Designing a minibinder for a Pedobacter NadR/Ttd14 AAA domain-containing protein

Our target, possibly one domain of this protein, is: MKTVNRNNFFVVTGGPGMGKTSLLEEMKRRGYYCIEETGRQVIQDQIRVKGEALPWKSPLLFAELLFKQDLDNFMNCKEQQQPVLFDRGIPDVMGYLKLNNIRLLPHMIQNADQLRYNPLVLITPPWEEIYINDTERKQSFTEAVDTYKMMADIYTRLDYQLLEIPRISVKDRADFMIKAIGF

Our 67-residue starting binder is: MDDDDDDDEDEEKILRQFFQGMFFMGADDDDDDEDDEFFREALRDFAESLIESGNYKKAAILLRLAS

The predicted pose of the binder on its target:
């Protein structure tokens, strides 16, 4: 199988609650094409049809649907010549499986290795100040840090280079990203 | 030996299971009422499945979070 390189495809990854949504909304306002994360749509669809592919019912089935959607998103953007910003990428699904102690499937590994985003991956850092409000948010923050570490490890092991987005205003973070992606 | 079958430990496991699944939601810095209602809808769906299987204590935990 031949490697497919899309140097105009940029992944933004990291833990939940670390400012990724606000940052990507600002990039959309600046005219960048953004592909939203796939988990919300999968969850909404499965709830509507009373399906089993939900994190609390079957993490593996959920991950397989995420993987399929991420694969479709990668392939459907091949005509784009301008930067495409992906809110998580195919390797994030591998990280999800590892966080749930589920063994990675060979076809997921093969596709993550063959379907290549830009080598520079943008990652949002742990940002405790936006989590510090109560004890329950702090417990969530610990899990968000574990997700951040897992995603950093997965992308690094696939030979991507991580660029950490600084903990500054949303407008200044967007300026940082525009400079880093260089289009 | 079932000495460690403590229902109180299930509360943290349920929360962890749910939150791990929801991190793909991308709800960073989000004050949108639709995102809050989506989160509550997910909690209710999980709770309904637990009620159907007779896991009433776990379901009660999730319903409190959804309120």
């Amino acid at each position: 199988m031949k490697t497919v390189n899309r140097n105009n495809f940029f992944v933004v990854t990291g833990g939940p609650g670390m400012g990724k949504t606000s940052l990507l909304e600002e990039m959309k306002r600046r005219g960048y094409y953004c592909i939203e994360e796939t988990g919300r749509q999968v969850i909404q669809d499965q709830i509507r049809v009373k399906g089993e592919a939900l994190p609390w019912k079957s993490p593996l089935l959920f991950a397989e649907l995420l993987f399929k959607q991420d694969l479709d998103n990668f392939m459907n953007c091949k005509e784009q010549q301008q930067p495409v910003l992906f809110d998580r990428g195919i390797p994030d699904v591998m990280g999800y499986l590892k966080l749930n102690n589920i063994r990675l499937l060979p076809h997921m590994i093969q596709n993550a290795d063959q379907l290549r985003y830009n080598p520079l991956v943008l990652i949002t850092p742990p940002w405790e100040e936006i989590y510090i409000n109560d004890t329950e948010r702090k417990q969530s923050f610990t899990e968000a840090v574990d997700t951040y570490k897992m995603m950093a490890d997965i992308y690094t092991r696939l030979d991507y280079q991580l660029l950490e987005i600084p903990r500054i205003s949303v407008k200044d973070r967007a300026d940082f990203m525009i400079k880093a992606i260089g289009f | 030996m079932d000495d460690d079958d403590d229902d109180d430990e299930d509360e943290e496991k349920i929360l962890r299971q749910f939150f791990q699944g929801m991190f793909f939601m991308g709800a960073d810095d989000d004050d949108d009422d639709e995102d809050d209602e989506f989160f509550r809808e997910a909690l209710r769906d999980f709770a309904e499945s637990l009620i159907e299987s007779g896991n009433y204590k776990k379901a009660a935990i999730l319903l409190r979070l959804a309120s």

The target site includes a glycine-rich loop following Pro16, a helix bearing Arg40, a loop with Trp56, a patch around Tyr96, and the stretch from Glu136 to Thr147. All structures and binding outcomes here are computed estimates, with nothing measured. Replaced residues are always the binder's, and the partners they touch are the target's. The starting binder is our first running best.

Q: Does replacing Gln17 with Arg, Phe18 with Tyr and Ser49 with Glu gain or lose predicted affinity? Gln17 has no steady partner, Phe18 meets Trp56, and Ser49 meets Lys57.

A: It loses predicted affinity, so we keep the start. This design cannot be placed reliably, leaving the cause unknown.

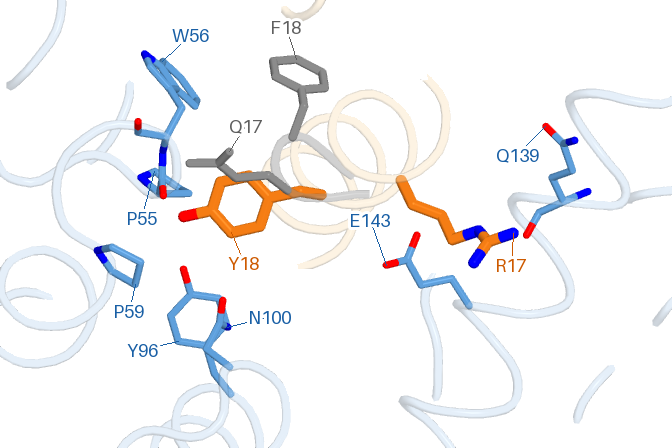
Gln17 to Arg and Phe18 to Tyr near target Trp56, with old side chains gray, new ones orange and target residues blue. In every panel, a dashed line is a polar contact in that particular model; a bond that most other predictions lack is treated as absent in the text.

Q: How do Gly26 to Val, Ala27 to Asn and Asp35 to Lys affect binding? Gly26's backbone hydrogen-bonds to Thr21, Ala27 is free, and Asp35 pairs with Arg40.

A: Predicted strength is about unchanged, and none is kept. The binder shifts, Asn27 meets Thr21, and Lys35 nears the like-charged Arg137. Binder Asp30 takes over the Arg40 salt bridge, perhaps compensating.

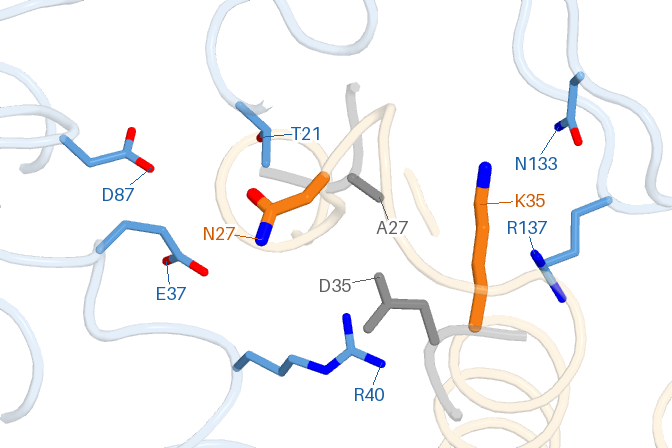
Asp35 to Lys and Ala27 to Asn, with target Thr21, Arg40 and Arg137.

Q: Do Phe23 to Leu, Glu41 to Lys and Phe46 to Met give a poorer binder? Phe23 touches Pro16, Arg88, Tyr96, Leu99, Thr147 and Met151; Glu41 grazes Ile47; Phe46 meets Trp56.

A: No, a predicted equivalent, which we set aside. Leu23 retains only Pro16 and Thr147, and Met46 still meets Trp56, suggesting neither ring is essential.

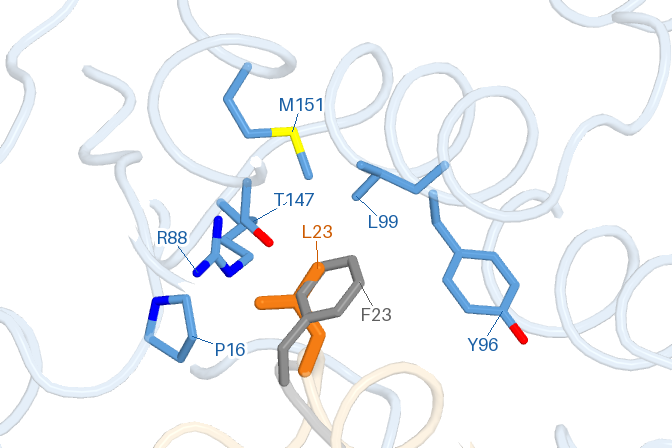
Phe23 to Leu, with target Pro16, Tyr96 and Thr147.

Q: Do Leu15 to Ile, Phe19 to Tyr and Asp31 to Glu destabilize the association? Leu15 grazes Glu136, Phe19 skims Ser140 and Glu143, and Asp31 is free.

A: No, the modelled association is more stable, and this becomes the running best. Tyr19 hydrogen-bonds to Glu136's backbone and lies along Arg137 through Gln139, while loop residue Glu31 pairs with Arg137. The added hydroxyl and longer acid may both help.

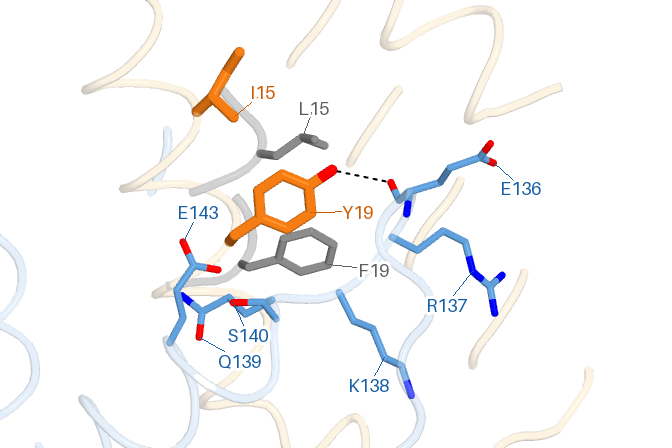
Phe19 to Tyr and Leu15 to Ile, beside target Glu136 through Ser140.

Q: Is affinity gained or lost with Gln17 to Glu, Glu31 to Leu and Phe38 to Lys? Gln17 touches Pro59, Glu31 pairs with Arg137, and Phe38, in the second helix, covers Arg40, Ile43 and Gln44.

A: Predicted affinity falls sharply, and we discard the design. No dependable structure emerges, but losing a salt bridge and putting a positive charge beside Arg40 are plausible causes.

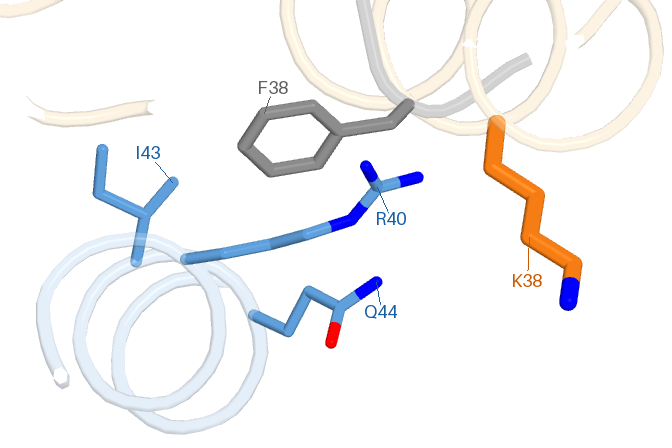
Phe38 to Lys, with target Arg40, Ile43 and Gln44.

Q: What is the impact of Phe24 to Tyr and Asp45 to Gln? Phe24 touches Arg88, Tyr96 and Met151; Asp45 touches Ile47, hydrogen-bonds to Trp56 and pairs with Lys57.

A: Computed binding strength decreases, so neither stays. The placement is uncertain; burying a hydroxyl or disturbing the Trp56 bond could be costly.

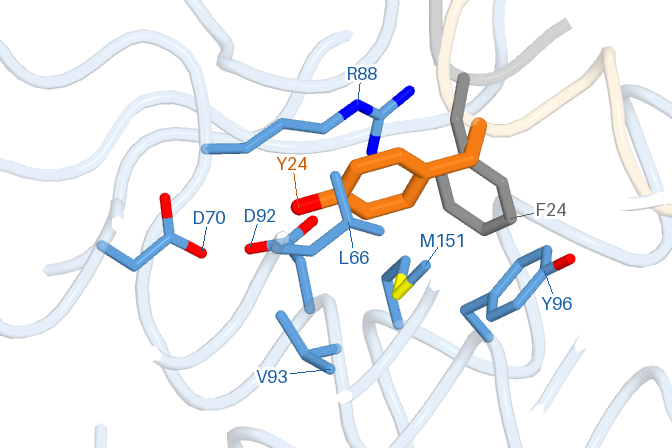
Phe24 to Tyr, with target Leu66, Arg88 and Tyr96.

Q: Is the binder poorer with Phe24 to Met, Met25 to Ala and Asp28 to Glu? Phe24 sits as before, Met25 touches Gly39, Arg40, Ile43 and Phe62, and Asp28 hydrogen-bonds to Thr21.

A: No, it is predicted to be better, and all three carry forward. Met24 nestles among Phe62, Leu66, Val93 and Tyr96, Ala25 retains Gly39, and Glu28 bonds to the backbone of Gly17 and Met18. Flexible methionine may fit the pocket better, while backbone amides suit a carboxylate.

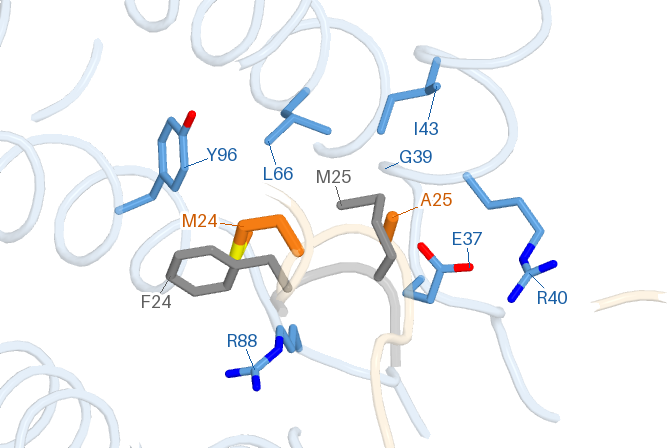
Phe24 to Met and Met25 to Ala, with target Gly39, Leu66 and Tyr96.

Q: Do Glu11 to Arg, Glu12 to Tyr, Asp29 to Arg and Phe46 to Ile make association less stable? Both glutamates are free, Asp29 grazes Gly17, and Phe46 meets Trp56.

A: Yes, far less stable in the prediction, so we drop them. Without a trustworthy structure, contacts cannot tell us why.

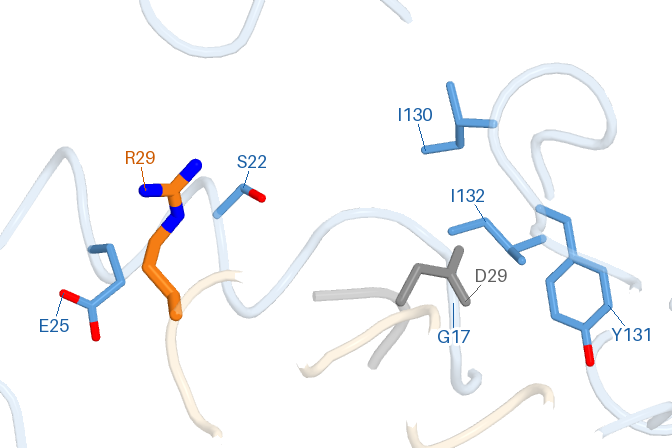
Asp29 to Arg, with target Gly17 and Ile132.

Q: Do Ile15 to Phe and Ala25 to Gly raise or lower affinity? Ile15 brushes Lys138, and Ala25 rests on Gly39.

A: Expected affinity drops greatly, and the running best stands. The binder's position is unresolved, though glycine may loosen the first helix, or phenylalanine crowd its neighbors.

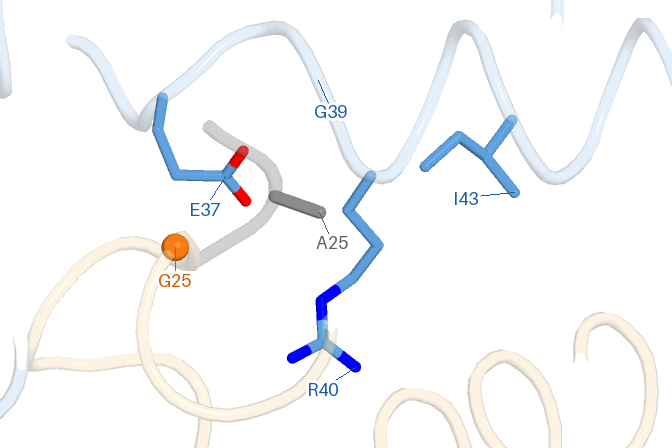
Ala25 to Gly, with target Gly39 and Arg40.

Q: What do Glu12 to Arg and Ile51 to Arg do to binding? Neither old residue has a steady partner.

A: Predicted strength increases, and both stay. Arg12 makes a backbone hydrogen bond with Gln139, while Arg51 remains free. Binder Ile15, Arg16 and Asp29 gain contacts too, so the benefit may be partly indirect.

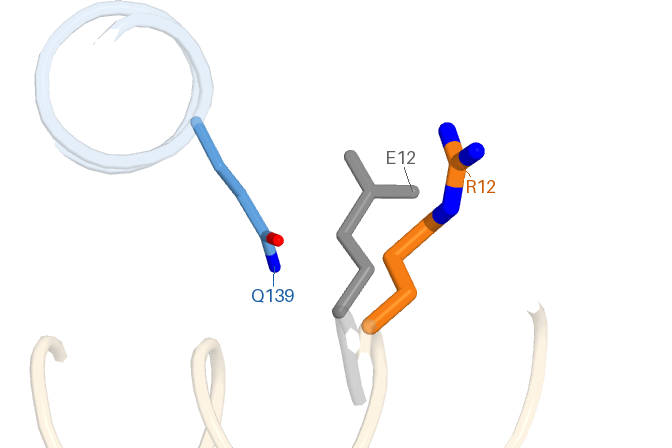
Glu12 to Arg, with target Gln139.

Q: Do Asp29 to Ser, Asp45 to Asn and Tyr56 to His make a poorer binder? Asp29 now bonds to the backbone of Met18 through Lys20, Asp45 bonds to Trp56, and Tyr56 is free.

A: No, a computed equivalent, which is not adopted. Asn45 preserves the Trp56 bond. Ser29 lets go of the target loop, suggesting that grip is dispensable.

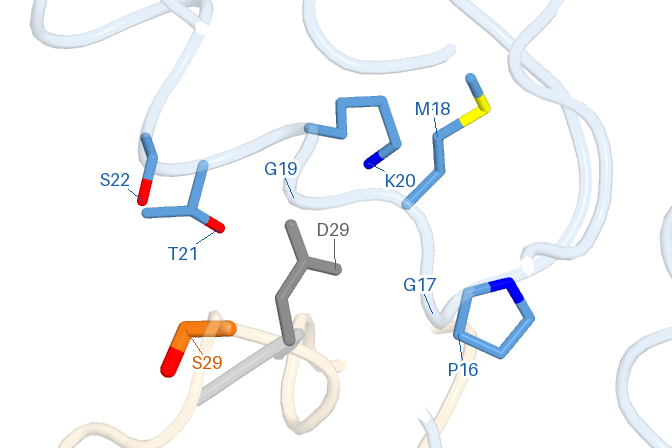
Asp29 to Ser, beside target Pro16 through Ser22.

Q: Is the complex less stable with Gln17 to Arg, Asp29 to Leu and Ser49 to Ala? Gln17 bonds to Pro55's backbone and touches Trp56, Asp29 holds the glycine-rich loop, and Ser49 grazes Trp56 and Lys57.

A: No, modelled stability is about the same, and the running best remains. Arg17 and Ala49 make only glancing contact, while Leu29 meets Ser140, possibly offsetting lost hydrogen bonds.

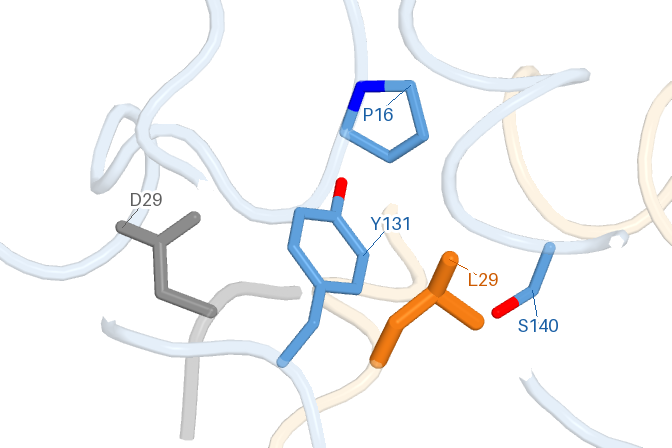
Asp29 to Leu, with target Pro16, Tyr131 and Ser140.

Q: Does affinity rise or fall with Gln17 to Ile, Gln20 to Leu, Ser49 to Thr and Lys57 to Arg? Gln17 and Ser49 sit as before, Gln20 touches Tyr96 and bonds to Leu99 and Asn100, and the binder's Lys57 is free.

A: Predicted affinity rises, and all four stay. Ile17 lies against Trp56, Leu20 against Tyr96 and Leu99, and Thr49 against target Lys57. These largely nonpolar surfaces may favor the added hydrocarbon.

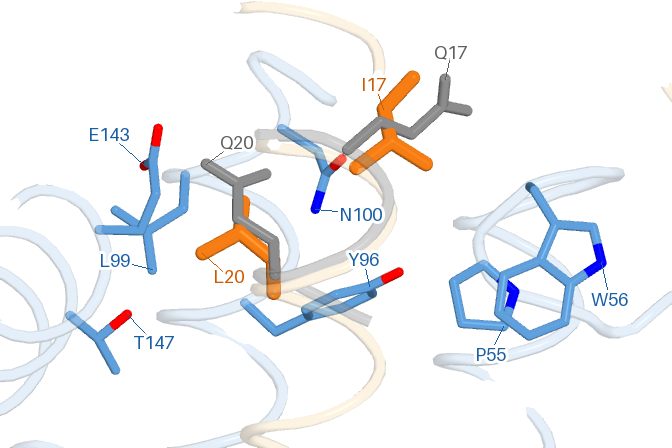
Gln20 to Leu and Gln17 to Ile, with target Trp56, Tyr96 and Leu99.

Q: How does binding respond to Phe23 to Ile, Ala27 to Val and Phe46 to Met? Phe23 now touches Pro16, Glu143 and Ala144, Ala27 grazes Arg40, and Phe46 meets Trp56.

A: Computed strength increases, giving a new running best. Ile23 meets Pro16, Glu143 and Thr147, Val27 brushes Pro16 and Arg40, and Met46 retains Trp56. Packing may improve, but no single replacement can take credit.

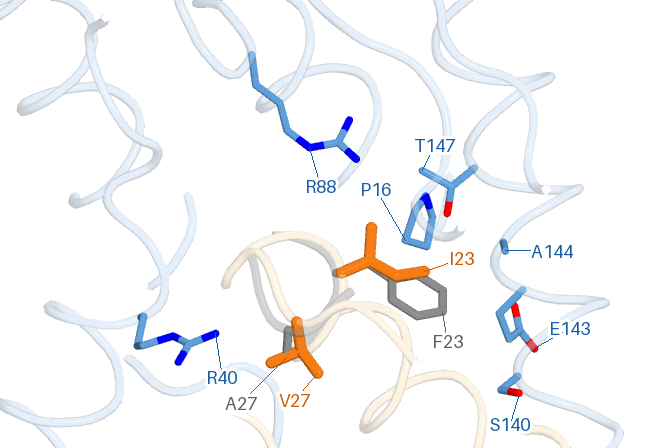
Phe23 to Ile and Ala27 to Val, with target Pro16, Arg40 and Thr147.

Q: Is a design with Asp30 to Lys, Glu34 to Asp and Ala66 to Val poorer? Asp30 is free, Glu34 skims Arg40, and Ala66 skims Arg137.

A: No, it is predicted to be equivalent, and we leave it. The new side chains scarcely engage the target, and gains elsewhere at Trp56, Arg40 and Gly19 may balance losses at Arg137.

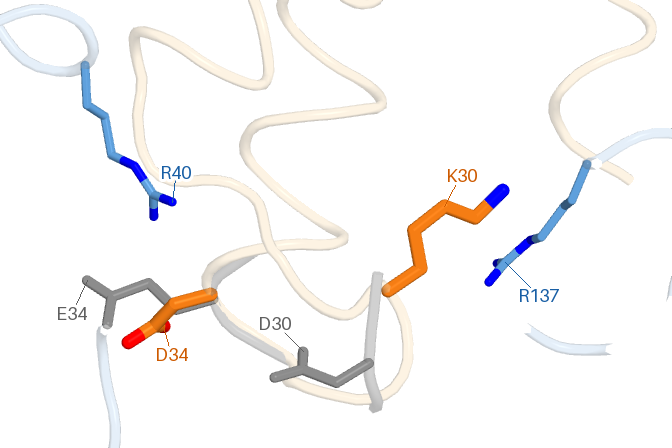
Asp30 to Lys and Glu34 to Asp, with target Arg40 and Arg137.

The best design overall, confidently modelled and predicted to bind far better than the start, is: MDDDDDDDEDERKIIRIFYLGMIMAGVEDDEDDEDDEFFREALRDMAETLRESGNYRKAAILLRLAS

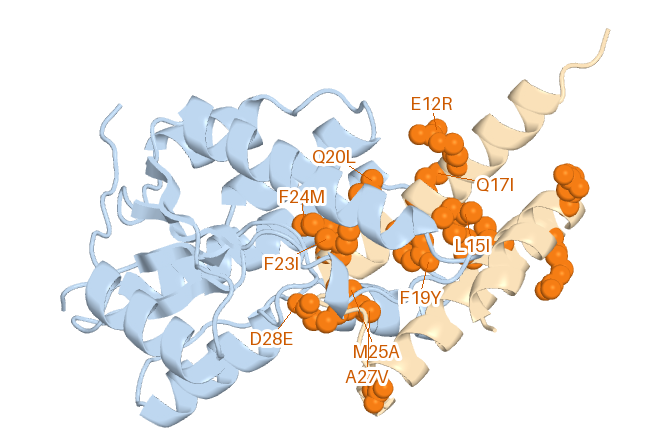
The final complex, with the target pale blue, the binder pale orange and changed side chains as orange spheres.

So what does this target want? Along the binder's first helix, the predictions favor nonaromatic, nonpolar side chains: Ile17 on Trp56, Leu20 and Met24 around Tyr96, and Ile23 on Pro16. Beside them, binder Arg16 pairs with Glu143 and Asp146, Tyr19 lies along Gln139, and Arg12 also reaches it. The favored designs offer an acid, Glu28, to the glycine-rich loop, set Asp35 and Phe38 against Arg40, and surround Trp56 with packing from positions 22, 42, 46 and 49 and a hydrogen-bond acceptor at 45.

The predictions disfavor designs carrying lysine at binder position 38, glycine at 25, tyrosine at 18 or 24, or arginine at 29 with isoleucine at 46. Since every replacement comes with others, each individual preference remains an inference.